# Designing a minibinder against peptidylprolyl isomerase

The target is peptidylprolyl isomerase: MSEVIEGNVKIDRLSPGDGANFPKVGDLVTIHYTGTLENGQKFDSSLDRGSPFQCTIGVGHVIKGWDAAIPKLSVGEKARITIPGAYAYGERGFPGLIPPMATLIFDVELLKIN

The starting binder is: SKKEAAEKMIRDYVRMYILMIGGAPNEETADEVIEETIEQFMEDLDEKIPDLSEEEKKEIEKRLREKLEKIKNEYFEELEKERAQ

Folding the sequences together gives this model.
Amino acid sequence: MSEVIEGNVKIDRLSPGDGANFPKVGDLVTIHYTGTLENGQKFDSSLDRGSPFQCTIGVGHVIKGWDAAIPKLSVGEKARITIPGAYAYGERGFPGLIPPMATLIFDVELLKIN
Amino acid sequence: SKKEAAEKMIRDYVRMYILMIGGAPNEETADEVIEETIEQFMEDLDEKIPDLSEEEKKEIEKRLREKLEKIKNEYFEELEKERAQ
């Protein structure tokens, strides 16, 4: 089911989580992700590193689209998060990696909280 | 080799940091992200290359930290120039 949240960030839920344990601001989340551009080109993946990614959520340690979307997922959930450029890297992008105003698509799995 | 594996890990974590810094509203937050990145990296390093000496680990950490600091400094230097215009 498709859901649009703050910033026109879109969540397509692919596999349900536990429906009970959702990240709060300041929680440490552990996530596997694969990030692609709209043309399908992968720019980063925790799976390629062979290690899950950890970050503190809701405090600007990741792009705005993640801070908006990840708290909406429960533990175990797999989702596709589509993040418009304004909630990603904006007009600057990141030269050599992310074009200006690029919409980013993340397939994520929320593995654990804290 | 251990050296080649460590260099690949450094490149992977530099990329991770580049993607995280886009969310940082200021340099202080970007510093917090550097520390989070280093912590995750060192745990992963211990798991993936467990036979490194403490001296080797300190050198590898230093190399990553230097790259992350450079990226952060360049990122916020550009922002300061834009604001001054």

All structures and binding effects here are computed rather than measured.

## Helix contacts around target H61, S51 and R49

Would E32V, D44E, E78Q and E82R together improve the binder's affinity? No, they are predicted to erode it. Valine cannot keep E32's hydrogen bond to target H61. Binder E44 still bonds to target S51, but binder K48 loses its bonds to target G50 and S51. These losses may matter more than the faint contacts surrendered at binder positions 78 and 82.

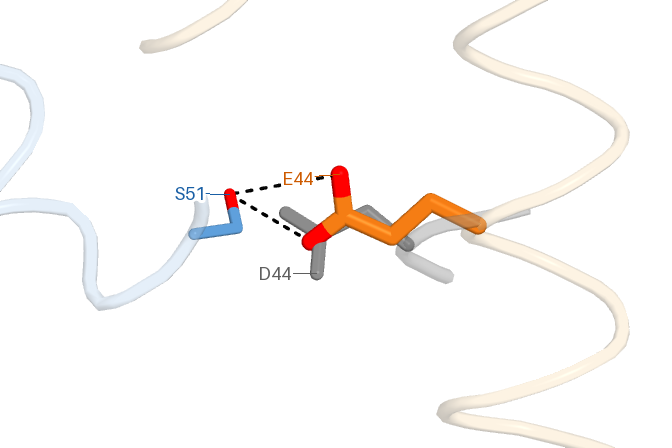
Binder D44E beside target S51, with the old side chain gray, the new one orange and the target blue. Throughout, dashed lines are the polar contacts of just the one model drawn; the text follows the consensus of the predictions, so the two can differ.

Assume M9L and D12S are introduced. Is binding predicted to drop? No, it is predicted to rise, and this mutant becomes the parent sequence. Binder S12 adds a hydrogen bond to target R49, which L9 only grazes. Binder R15 gains a salt bridge to target D44 and binder I18 engages target Y89, while binder L19 sheds some contacts. The smaller serine may let helix 1 settle differently, though neither substitution is tested alone.

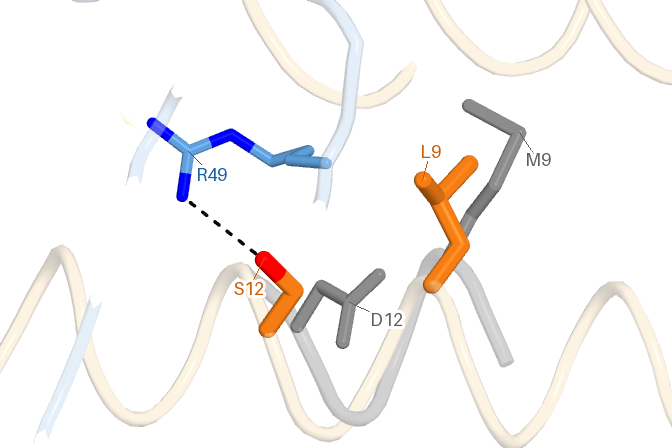
Binder D12S and M9L with target R49.

## Helix 1 and the aromatic pocket

I need a binder at least as good as the parent sequence. Does R15K clear that bar? Yes, it is predicted to match it, though it is not kept. Lysine still rests against target D44 without the salt bridge, suggesting that the bridge is dispensable. New contacts from binder E36 to target T56 and H61 could also compensate.

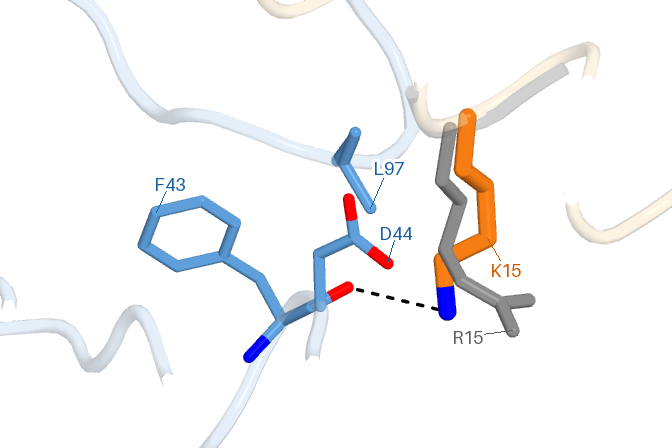
Binder R15K with target F43, D44 and L97.

Would G22Y count as an affinity-maturing substitution? No, predicted affinity falls. The tyrosine lies against target Y89 and bonds to the backbone of target G93, but binder I18 loses its hydrogen bond to target Y89, and binder L19 leaves target F53. The large ring probably displaces its neighbours.

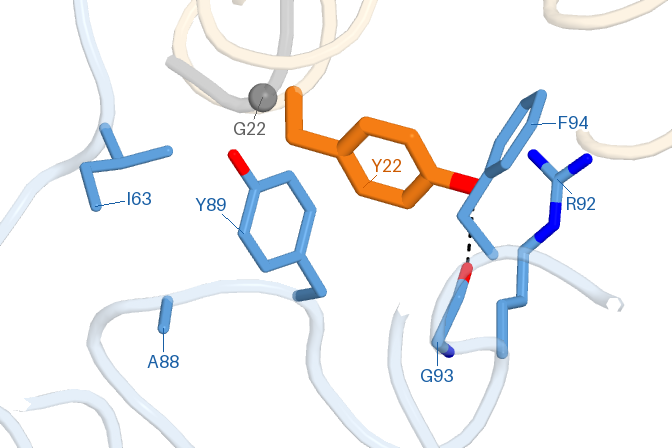
Binder G22Y among target I63, A88, Y89, R92, G93 and F94.

Suppose S12D, L19V, E36D and E82W are made together. Is binding expected to drop? Yes, it is. In the parent sequence, L19 fills a pocket formed by target Y33, F53, I63, W66 and F106. The shorter valine loses that packing, a plausible cause. However, binder positions 12 and 36 also lose their hydrogen bonds to target R49 and H61, respectively.

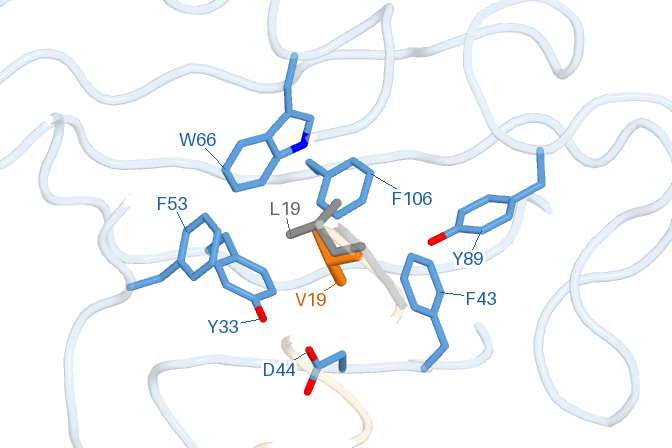
Binder L19V with target Y33, F43, D44, F53, W66, Y89 and F106.

## The flanks, from target R92 to R49 and F53

Does the E78D mutant hold up against the parent sequence? Yes, its predicted binding is about equal, and the parent sequence stays. Either acid on helix 3 only brushes target R92, so shortening the side chain seems to cost little.

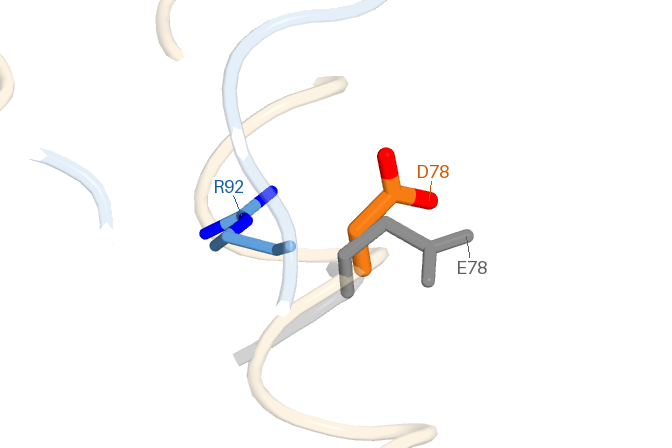
Binder E78D near target R92.

Would S12F with E78Y mature affinity? No, the pair is predicted to weaken it. Binder F12 touches target D48 and R49, and binder Y78 leans on target R92. Yet the serine's hydrogen bond disappears, as does the backbone bond between binder L19 and target I63. Extra bulk seems a poor trade for these bonds.

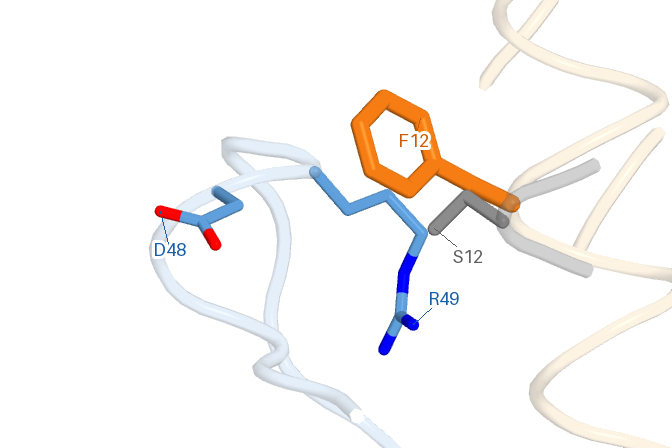
Binder S12F beside target D48 and R49.

Assume M20S, Q40T, D44H and K48A are introduced. Is binding predicted to fall? Yes, sharply. In the parent sequence, M20 covers target F53, while binder Q40, D44 and K48 hydrogen-bond along the target's R49 to Q54 stretch. The mutant cannot be placed reliably, so its contacts are unknown. Changing so many supports at once probably undoes this flank.

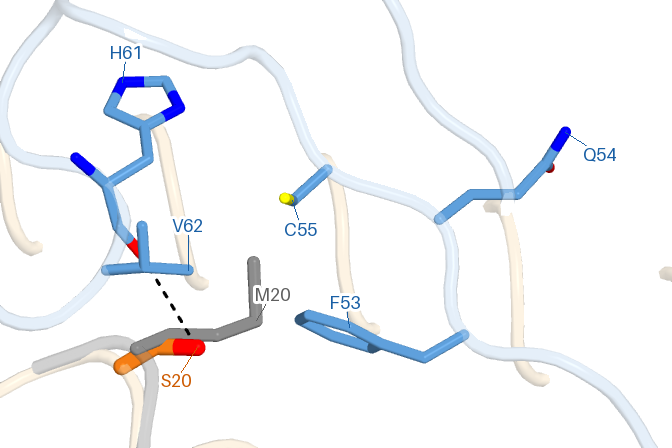
Binder M20S with target F53, Q54, C55, H61 and V62.

I need to match the parent sequence at least. Is E78H enough? Yes, it is predicted to bind about as well, but is not carried forward. Histidine makes fuller contact with target R92 than glutamate does, apparently without benefit.

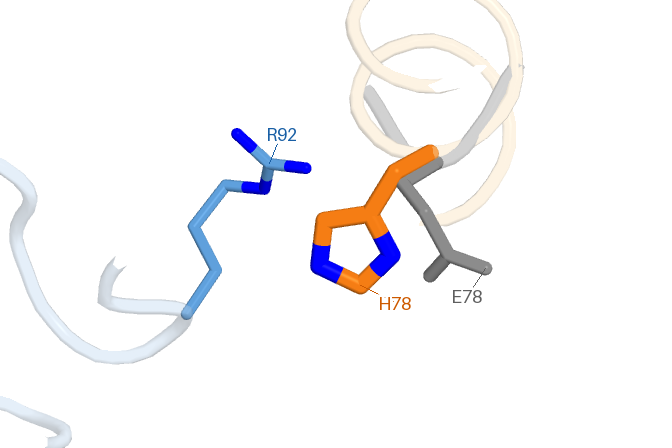
Binder E78H beside target R92.

## The polar edge from target F43 to S51

Would Y13F with R15N be an affinity-maturing change? No, it lowers modelled affinity. Either ring at binder position 13 lies against target R49, but the short, neutral N15 gives up both packing and the salt bridge at target D44. Since lysine is tolerated without that bridge, lost reach or charge is the likelier explanation.

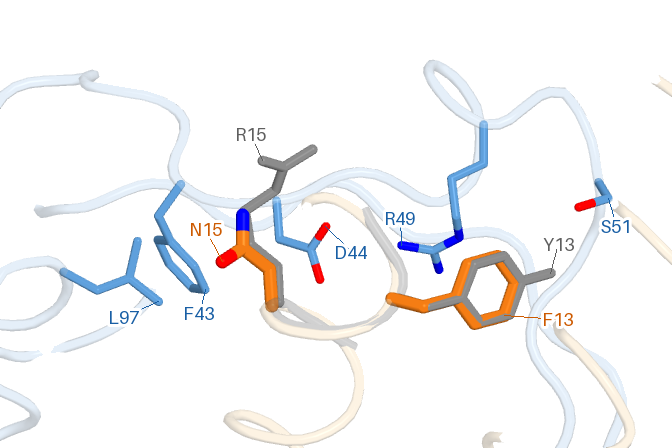
Binder R15N and Y13F with target F43, D44, R49, S51 and L97.

Suppose the binder takes D44N. Is binding expected to drop? No, it is expected to rise, and this mutant is the new parent sequence. Binder position 44 trades its hydrogen bond to target S51 for one to the backbone of target R49, while still touching that serine. Binder K48 also loses its bond to target S51. Unlike aspartate, asparagine can donate a hydrogen bond to a backbone carbonyl, which may suit this edge better.

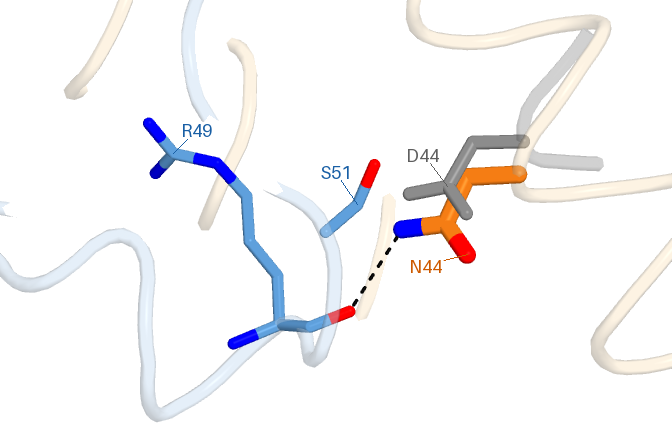
Binder D44N with target R49 and S51.

Does a mutant carrying R15K, I21L, E28K and E32I reach the bar set by the parent sequence? Yes, it is predicted to surpass it, and all four substitutions are kept. Binder K15 retains a bond to the backbone of target F43 and contact with target D44 and L97, but loses the salt bridge. Binder position 32 loses its bond to target H61, L21 only skims target F94, and K28 makes no lasting contact. These contacts do not explain the gain.

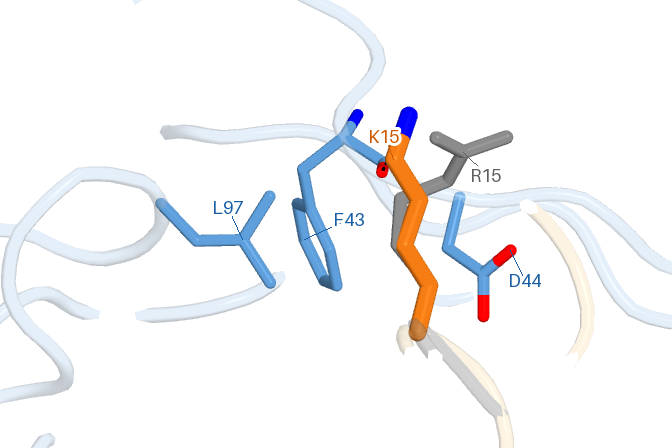
Binder R15K alongside target F43, D44 and L97.

Would K15Y with K48E mature affinity? No, predicted affinity falls steeply. Binder Y15 spreads over target F43, D44, L97 and I98, but binder E48 loses lysine's bond to the backbone of target R49 and lies near the like-charged target D48. Binder A24 also loses its backbone bond to target G60, and binder L19 slips from target F106. Crowding and repulsion could both contribute.

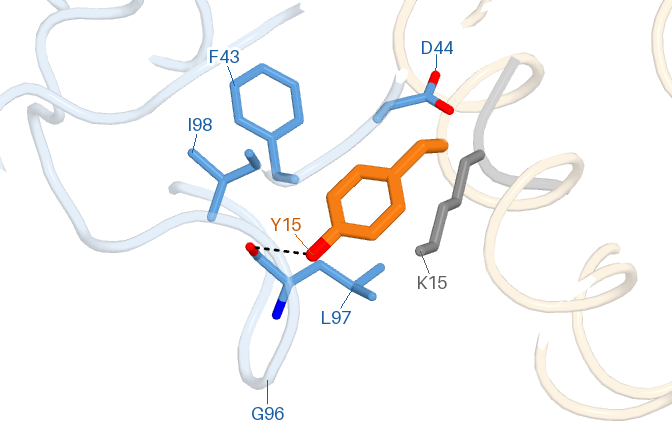
Binder K15Y among target F43, D44, G96, L97 and I98.

## Helix 3 and the pocket-facing residues

Assume E66K is introduced. Is binding predicted to drop? No, it is predicted to stay level, and the parent sequence is retained. Neither side chain at this helix 3 position holds a contact with the target, which probably explains why reversing the charge is tolerated.

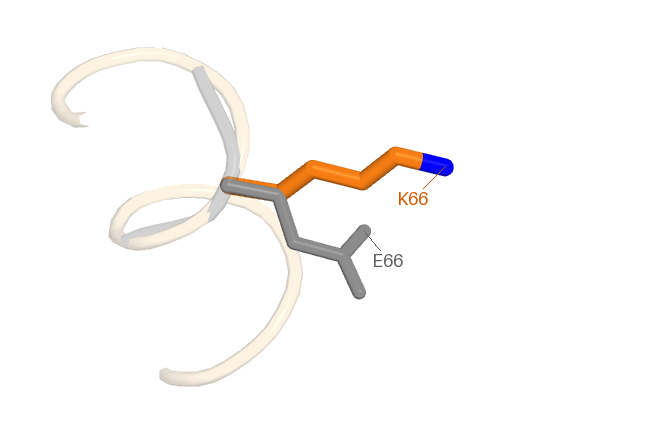
Binder E66K, with no target residue near enough to draw.

I need a binder no weaker than the parent sequence. Does the mutant with I18E, L19R, L21Y and N44S qualify? No, it is predicted to fall far short. Binder I18 normally nestles against target Y89, F94 and L97, with binder L19 in the aromatic pocket. No dependable arrangement emerges for the mutant. The cost of burying charges on these nonpolar surfaces is a likely cause, though the other two substitutions may contribute.

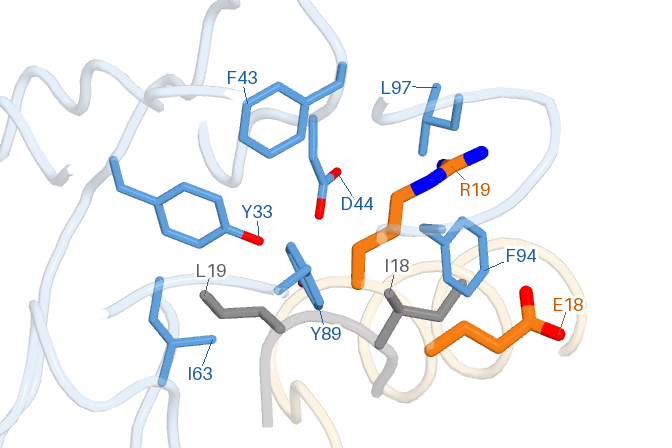
Binder L19R and I18E with target Y33, F43, D44, I63, Y89, F94 and L97.

Would E59K be considered affinity-maturing? No, computed affinity stays flat, and the substitution is left behind. Neither glutamate nor lysine engages the target steadily from this part of helix 3.

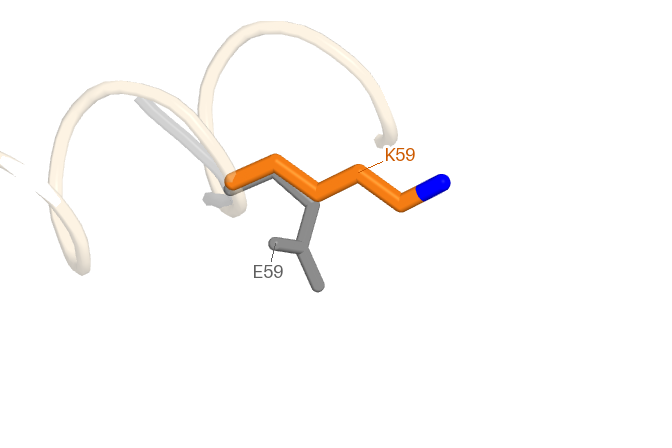
Binder E59K, with no target residue within drawing range.

Suppose L79R is made. Is binding expected to drop? No, it is expected to hold steady, and the parent sequence stands. Like leucine, the new arginine lies against target R92, although it brings two positive charges together. Solvent may soften their repulsion.

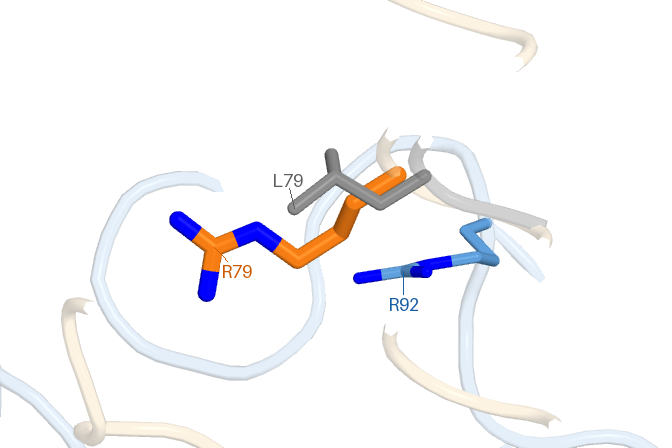
Binder L79R beside target R92.

## The whole interface

The best design carries M9L, D12S, R15K, I21L, E28K, E32I and D44N, and is predicted to bind far better than the start: SKKEAAEKLIRSYVKMYILMLGGAPNEKTADIVIEETIEQFMENLDEKIPDLSEEEKKEIEKRLREKLEKIKNEYFEELEKERAQ

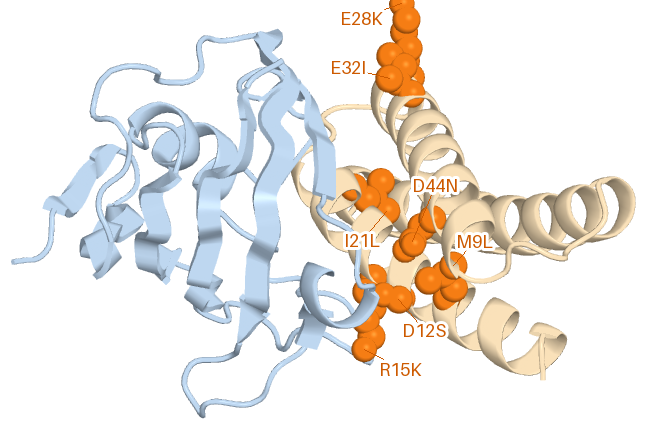
The final complex, with the target pale blue, the binder pale orange and side chains that differ from the start as orange spheres.

The predictions favor a hydrophobic centre on helix 1: L19 in the target's aromatic pocket, I18 against target Y89, F94 and L97, and binder M16 and M20 on target F53. Backbone hydrogen bonds from binder I18, L19 and A24 appear to hold this centre in place.

Around it, they favor a small hydrogen-bonding serine at binder position 12, a long positive side chain at 15, asparagine over aspartate at 44, and probably lysine at 48. Binder E36 and Q40 bond to target H61 and Q54, while binder Y75 covers target R92 and F94.

Binder positions 59, 66, 78 and 79 tolerate the single substitutions tried, without predicted gain. The predictions argue against a bulky ring at 22. Less certainly, because these substitutions come in groups, they also disfavor rings at 12 or 15, charges at 18 or 19, shorter side chains at 19 or 20, and an acid at 48.